# A minibinder against the helical face of a YCII-related protein

The surface covered by this binder lay mostly along one helix of a YCII-related domain-containing protein from Microbacterium. Arginines stood toward both ends of that helix, and between them alanines, a tyrosine and a leucine formed a largely nonpolar patch that extended onto a neighboring helical segment. The binder, 83 residues long, laid a four-stranded sheet across this face.

Target sequence: MTGEVEENAGMMQFDDLVFVRLIRVADRPTLDAAEGTRVQDAHLAYIHELWRRGVLIAAGPVDDGGEVVGISVMTCPMEEARVLVAADPGVQAGRFTPELTAWQVPAGMLVGGPGVPPRSVAEVLGNS

Starting binder sequence: MSEKKKELKEKVREAVKNIEAPVIPIFTEGVTEEEIEEALKEVLGIEEPKLYESYEEEDYTVFVYDIYLEGKKPFAIIFFKKN

Structure prediction before any mutation:
């Protein structure tokens, strides 16, 4: 039976988000450059579609030499996020491993902006 | 001959077993765009698959279809067709 979700006057409301870190796979098989680009292109296209469907509001690379290579913020429930992230072409190819953390922020503090994520490496590089 | 078409249809069938996923990626090769649409029509029973977008990359061509089935939330299938 659903309880007291209707009224919460005076209490601060939070948005439930999923913070995703993509972790470099240690000792991963060496890929040739073409295969690496193919996997990255598929990953970017997948991320773009997650954004288009409204379940992802931010995604971007991390390039600081550490083990985290990408971060995303998803707006769907944790169980859905687990399924979607597991299907990521980069995860499926063994390029990175995801770690998901439930993350709460004050309601409306973090929303998707008008930016459109790239669909491919070529779009990132401006080859159009 | 039609081994790649049979593989494609099976991949579509397997992929949609979990209709709650809003985005489903499918990798394929050795098939045409027409054969991708045939697979969608035959396996999902839709008359006119709605192609949202297609574009070519160096190593594959991407086809994004928006799928609407009775009683189900809309979802997308992304085909990555190896060039």

In the starting model, the binder's Val23, Pro25 and Phe27 on the first strand, with Ile78 and Phe80 on the fourth, covered the nonpolar patch. The second and third strands met mostly charged target residues. All structures and binding outcomes here were computed predictions, with no experimental measurements behind them. Each variant was made from, and compared with, the working design, meaning the best design up to that point.

## The first strand and its surroundings

The first variant had isoleucine in place of Val23 and alanine in place of Glu53, and it was predicted to bind far more weakly. Val23 had nestled among the target's Tyr46, Glu49, Leu50 and Arg53, while Glu53, on the second strand, had formed a salt bridge with the target's Arg119. The variant could not be placed reliably on the target. Crowding by the extra methyl group, loss of the charge pair, or both could have been responsible.

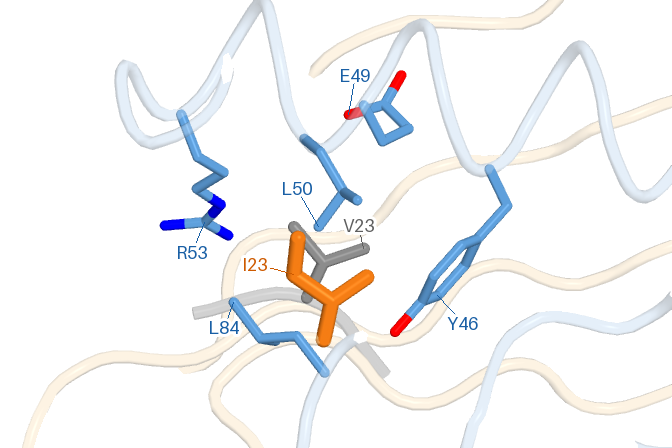
Isoleucine in place of Val23, with the old side chain gray, the new one orange, and target residues Tyr46, Glu49, Leu50, Arg53 and Leu84 blue. Dashes in these pictures mark polar contacts in a single prediction; the text counts only contacts that most of the models share.

Arginine in place of Val23, together with leucine in place of Ile78, was strongly disfavored by the calculation, which found no dependable binding geometry. A long cation probably suited the valine's site beside the target's Arg53 poorly. Leucine also changed the branching of a side chain that had rested on the target's Ala45, so the two effects could not be separated.

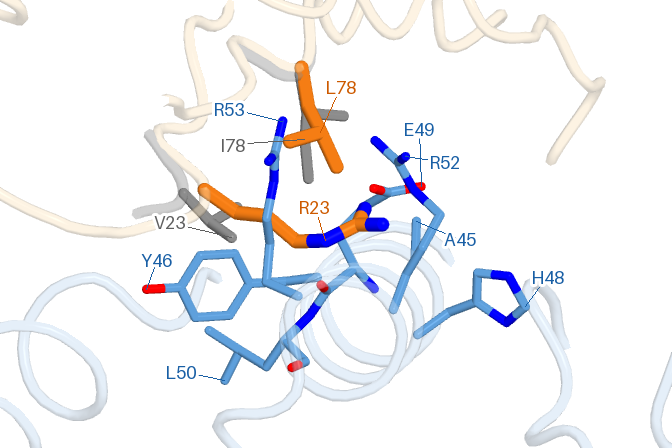
Arginine in place of Val23 and leucine in place of Ile78, laid onto the earlier design's pose near target residues including Ala45, Tyr46, Glu49 and Arg53.

With tyrosine in place of Pro22 and serine in place of Asp66, the modelled interface deteriorated severely. Pro22, in the loop entering the first strand, had lain against the target's Arg53, Glu80 and Leu84. Asp66, on the third strand, had paired with the target's Arg52 and Arg53. No convincing complex remained, plausibly because the loop lost a rigid residue, because serine could not balance the arginines, or both.

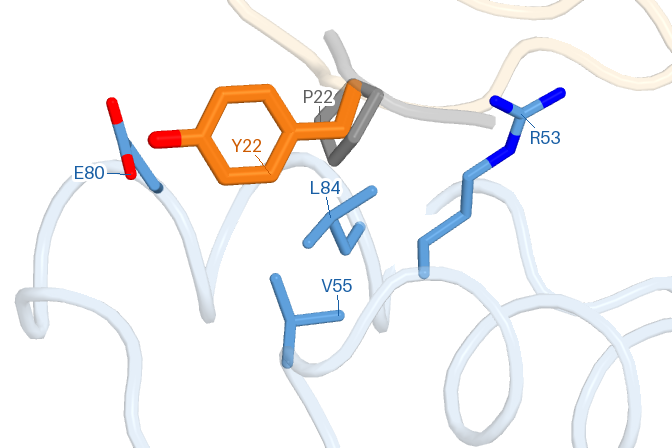
Tyrosine in place of Pro22, near the target's Arg53, Val55, Glu80 and Leu84.

Leucine in place of Lys5 and tyrosine in place of Glu20 were together predicted to boost binding. Position 5, in the binder's first helix, had no persistent contact with the target before or after. Glu20 had none either, and the tyrosine in that loop only grazed the target's Glu80. Such sparse contacts did not explain the gain or show which substitution mattered. Both were carried into the working design.

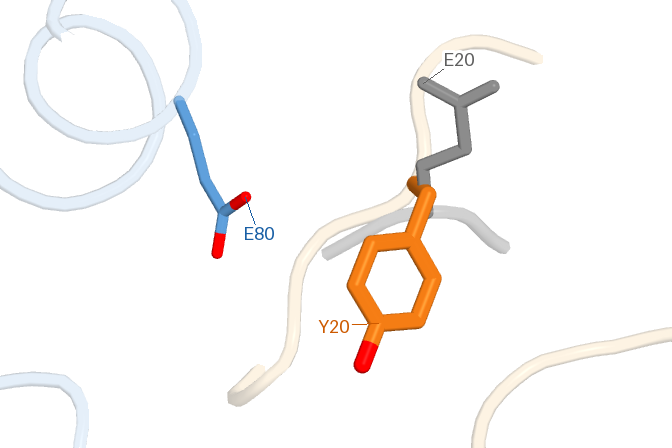
Tyrosine in place of Glu20, beside the target's Glu80.

## The sheet against the long helix

A variant with tyrosine in place of Glu53 and arginine in place of Phe75 was predicted to bind much more weakly, and its position on the target was uncertain. Tyrosine could not keep the salt bridge to the target's Arg119. Phe75, on the fourth strand, had hydrogen-bonded through its backbone to the target's Arg53. An arginine could in principle keep that bond, but it may have brought unwelcome positive charge to this basic region.

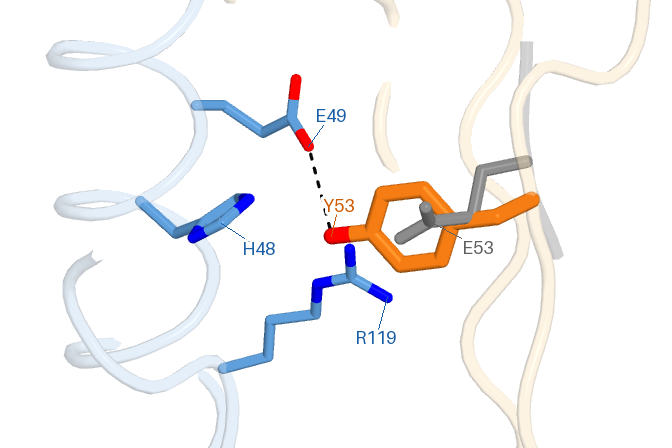
Tyrosine in place of Glu53, with the target's His48, Glu49 and Arg119.

Methionine in place of Phe80, on its own, was predicted to diminish binding sharply. The phenyl ring had covered the target's Ala42, Ala45 and Pro89, and without it no trustworthy arrangement emerged. Since methionine is also nonpolar, this shallow patch seemed to need a particular shape as well as a greasy side chain.

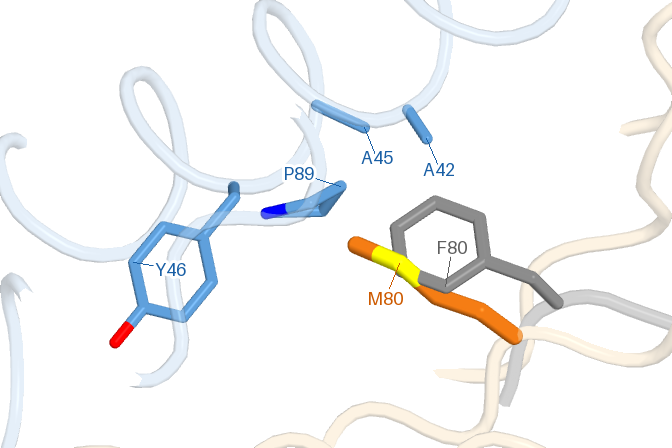
Methionine in place of Phe80, near the target's Ala42, Ala45, Tyr46 and Pro89.

The calculation heavily disfavored tryptophan in place of Pro25 combined with arginine in place of Phe75. Pro25 had fitted against the target's Tyr46 and Ala87, where an indole may have been too bulky. The model gave no reliable new contacts, however, and Arg75 had also been present in an earlier loss, so the tryptophan could not be blamed alone.

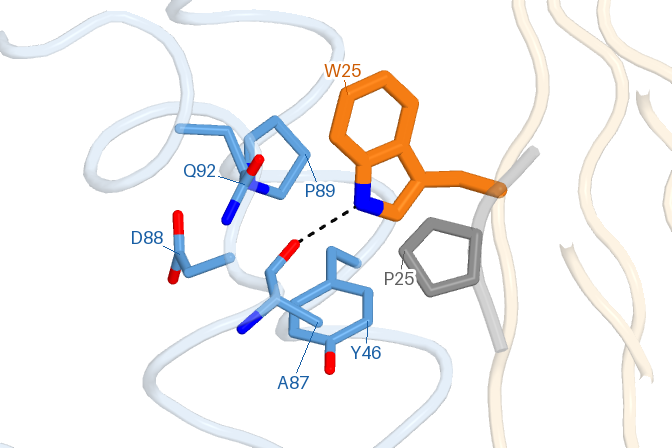
Tryptophan in place of Pro25, with the target's Tyr46, Ala87, Asp88, Pro89 and Gln92.

Valine in place of Ala76 was predicted to bind more weakly. Both residues, on the fourth strand, only brushed the target's Glu49, Arg52 and Arg53, but their surroundings differed. The target's Arg53 gained a hydrogen bond to the backbone of the binder's Pro74 and lost its salt bridge to Asp66. The branched side chain may have nudged the arginine away from a more useful partner.

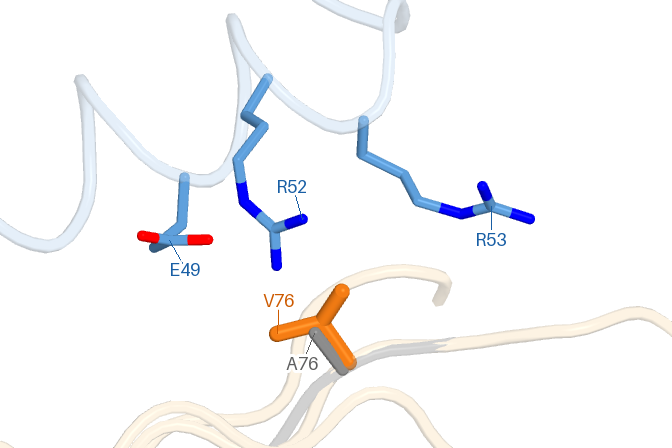
Valine in place of Ala76, facing the target's Glu49, Arg52 and Arg53.

Glutamate in place of Ala76 made the modelled interface deteriorate drastically, leaving no well-defined complex. An acid might have seemed a natural partner for the target's Arg52 and Arg53, but the target's Glu49 was also close, and the binder's Asp66 already served those arginines. Added bulk, charge repulsion or both probably outweighed any attraction.

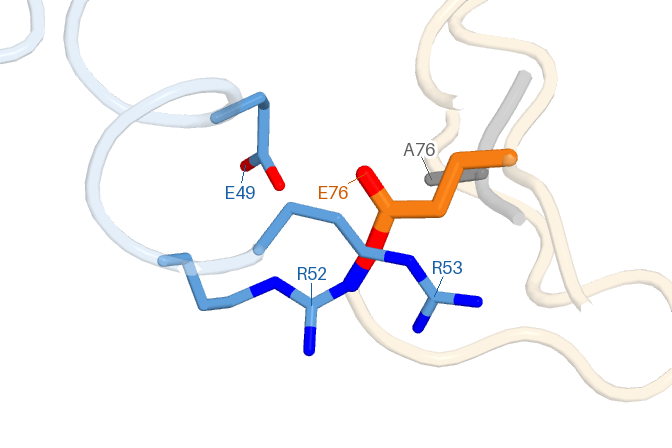
Glutamate in place of Ala76, with the target's Glu49, Arg52 and Arg53.

## The arginine edges and the alanine patch

Glutamate in place of Tyr60 was disfavored by the calculation. The tyrosine, on the third strand, had leaned on the target's Arg38. Glutamate kept that contact and added a salt bridge, but the binder's adjacent Asp59 stopped packing against the same arginine. Neighboring acids may have repelled each other or competed for it, so that the new charge pair brought no net benefit.

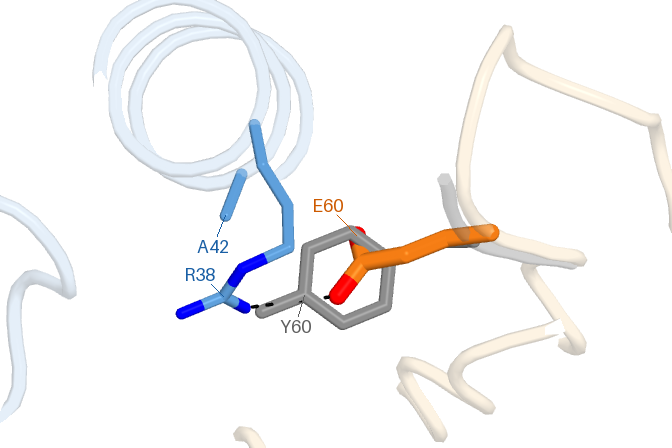
Glutamate in place of Tyr60, near the target's Arg38 and Ala42.

Predicted binding fell steeply with valine in place of Ile78. The isoleucine had reached from the fourth strand to the target's Ala45 and Glu49, and the shorter variant had no secure placement. Only a methyl group had been removed, which suggested that the binder needed the full length of this side chain to fill the space opposite a small alanine.

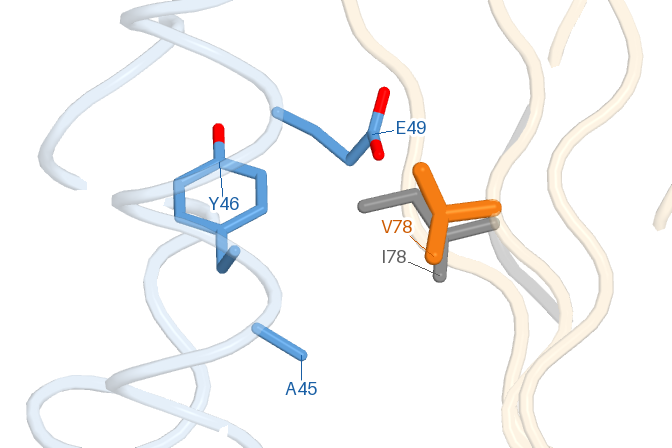
Valine in place of Ile78, opposite the target's Ala45, Tyr46 and Glu49.

Proline in place of Tyr52 was predicted to weaken binding greatly. The tyrosine had lain against the target's Arg52, and no credible complex was obtained without it. Proline removed the aromatic surface and, having no backbone amide hydrogen, may also have disturbed the second strand.

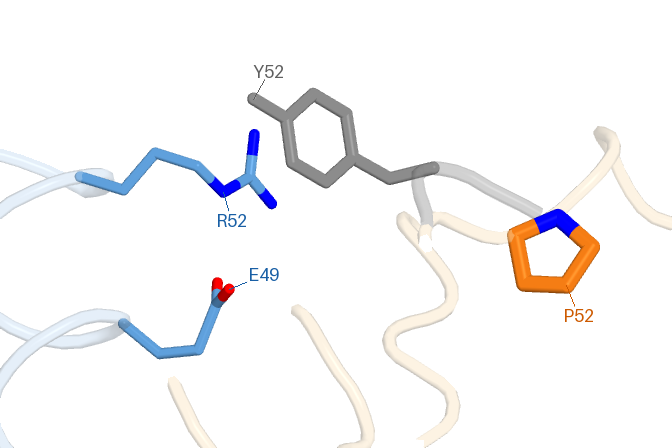
Proline in place of Tyr52, beside the target's Glu49 and Arg52.

With alanine in place of Tyr52 and lysine in place of Pro74, the modelled interface deteriorated badly and the binder's orientation became unclear. Alanine is easier on a strand than proline, so the result was consistent with a need for the ring against the target's Arg52. Yet Pro74, which had lightly touched the target's Arg53, had given way to a flexible cation, and that could also have contributed.

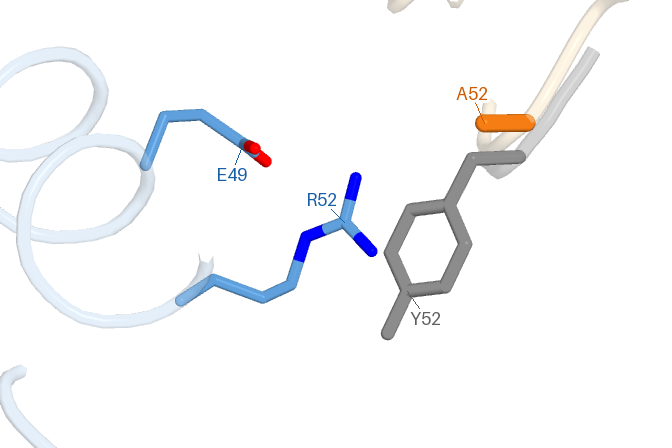
Alanine in place of Tyr52, with the target's Glu49 and Arg52.

Tryptophan in place of Phe80 was strongly disfavored by the calculation. It kept an aromatic group at the position that had covered the target's Ala42, Ala45 and Pro89, but no dependable fit was found. Taken with the methionine result, this suggested a site matched to phenylalanine, where neither a flexible chain nor a larger ring would serve.

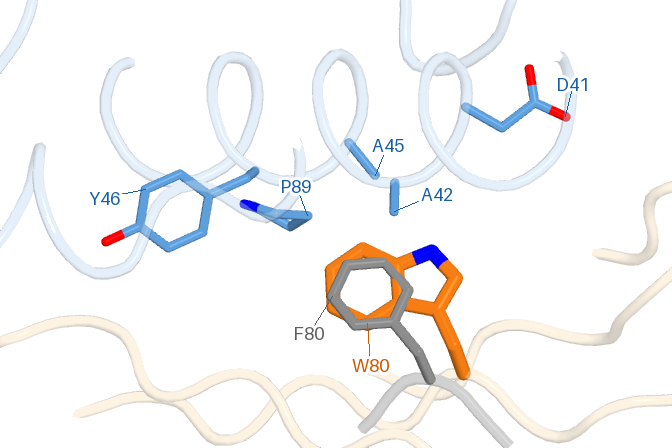
Tryptophan in place of Phe80, near the target's Asp41, Ala42, Ala45, Tyr46 and Pro89.

The variant with valine in place of Phe27 was predicted to bind far more weakly, and it yielded no contacts that could be trusted. Phe27 had extended from the first strand to the target's Ala42 and Pro89. Valine generally suits a strand, but it was probably too short to preserve that packing and offered no other interaction in exchange.

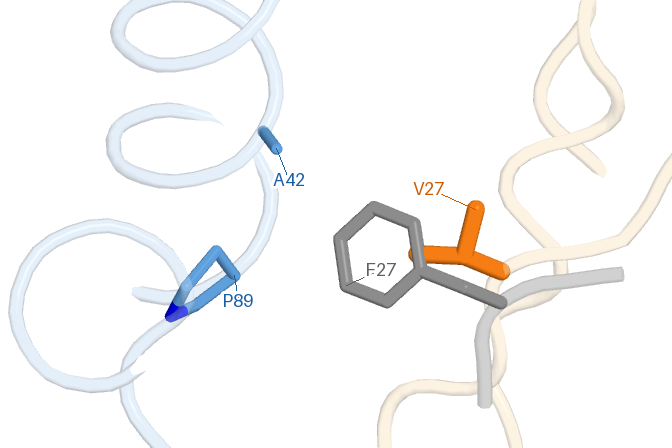
Valine in place of Phe27, facing the target's Ala42 and Pro89.

Glutamine in place of Tyr60 improved the modelled interface. Like tyrosine, it packed against the target's Arg38. Nearby, the binder's Glu57 gave up its hydrogen bond and packing with the target's Ser120 and settled against the target's Asp41, an exchange that did not obviously explain the gain. The contrast with the similarly sized glutamate suggested that a neutral amide was easier to accommodate beside the binder's Asp59. Gln60 joined Leu5 and Tyr20 in the working design.

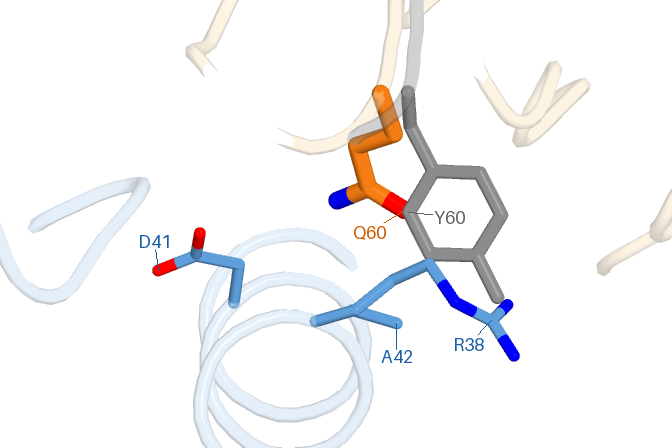
Glutamine in place of Tyr60, with the target's Arg38, Asp41 and Ala42.

## The loop at the rim and the first and fourth strands

Threonine in place of Tyr20 and valine in place of Ala21 left predicted binding about the same. Threonine skimmed the target's Glu80, as tyrosine had. Valine turned a glancing contact with the target's Val83 and Leu84 into real packing, and the binder's Phe80 regained contact with the target's Pro89. The extra nonpolar contact gave no clear net advantage, and neither substitution was kept.

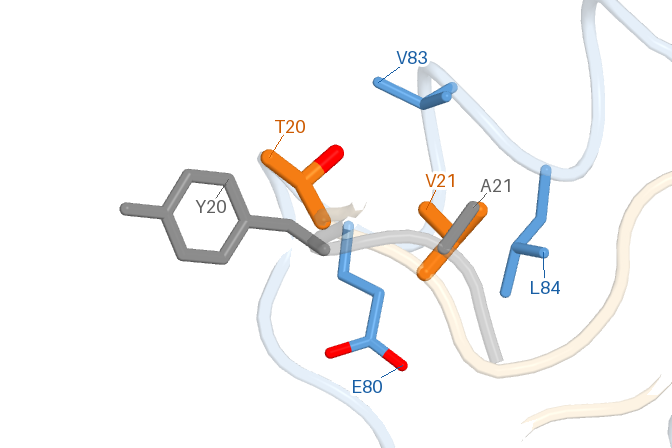
Valine in place of Ala21 and threonine in place of Tyr20, near the target's Glu80, Val83 and Leu84.

Glutamine in place of Ala76 was predicted to diminish binding severely. Alanine had sat just within reach of the target's Glu49, Arg52 and Arg53, whereas the glutamine variant could not be positioned with any assurance. Because glutamine is neutral, charge alone could not account for the losses here. Limited room was the simplest reading that covered valine, glutamate and glutamine alike.

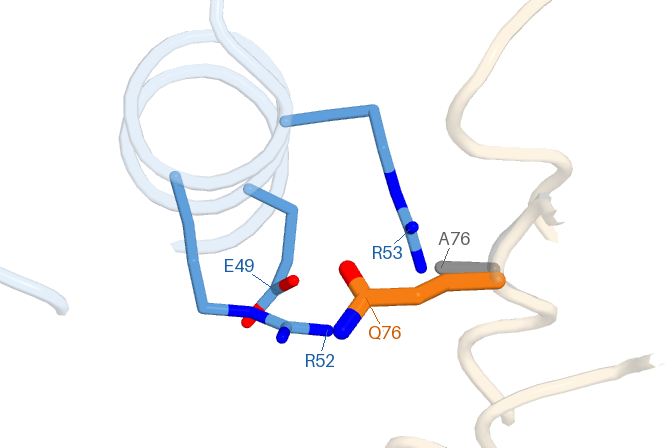
Glutamine in place of Ala76, laid onto the earlier design's pose beside the target's Glu49, Arg52 and Arg53.

A variant with glutamate in place of Tyr20 and glutamate in place of Phe27 was predicted to bind more tightly. Position 20 returned to its original residue and lost its faint contact with the target's Glu80. Position 27 traded packing against the target's Ala42 and Pro89 for a salt bridge to the target's Arg38. The binder's Gln60 gained a hydrogen bond to that arginine, and Phe80 picked up packing against Pro89. Unlike valine, glutamate seemed to replace the lost ring with a useful polar interaction, although its effect was not isolated and may have depended on Gln60. Both substitutions were kept.

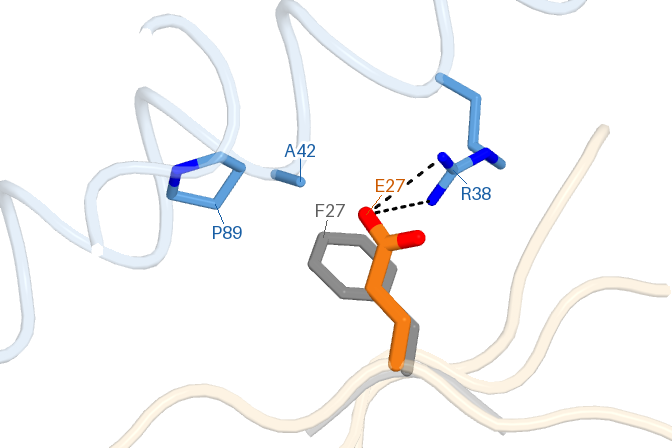
Glutamate in place of Phe27, with the target's Arg38, Ala42 and Pro89.

## The interface as a whole

That last variant was the best design overall. Its interface was modelled with confidence, and it was predicted to bind far more tightly than the starting design. It differed from the start by leucine in place of Lys5, glutamate in place of Phe27 and glutamine in place of Tyr60.

Final binder sequence: MSEKLKELKEKVREAVKNIEAPVIPIETEGVTEEEIEEALKEVLGIEEPKLYESYEEEDQTVFVYDIYLEGKKPFAIIFFKKN

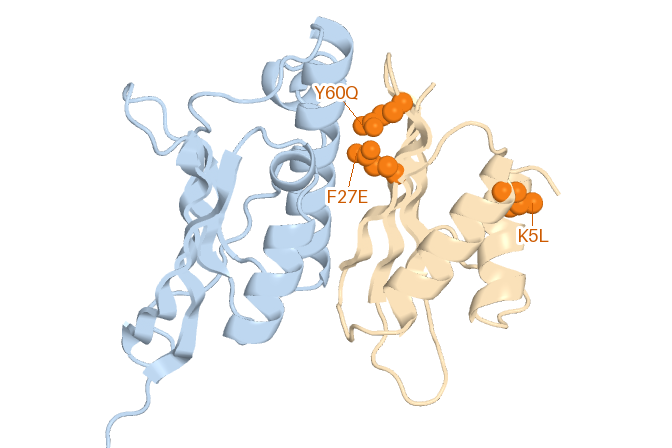
The final complex, with the target pale blue, the binder pale orange and the side chains that differ from the start as orange spheres.

At the center of this target's face, the predictions favored closely fitted nonpolar side chains. Single substitutions supported keeping the binder's Phe80 over the target's Ala42, Ala45 and Pro89, Ile78 against the target's Ala45, and a small alanine at binder position 76. The binder's compact Pro22, Val23 and Pro25 also stayed, though they were changed only alongside other residues.

Around that center, the favored design gave the target's arginines suitable partners. The binder's Asp66 paired with Arg52 and Arg53, its Tyr52 lay against Arg52, and its Glu53 paired with Arg119, although neither acid was tested alone. For the target's Arg38, the preferred combination was glutamate at binder position 27 and neutral glutamine at 60. The calculation disfavored enlarging Ala76, shortening Ile78, reshaping Phe80, putting proline at 52 or valine at 27, and placing glutamate at 60, even though it formed a salt bridge there.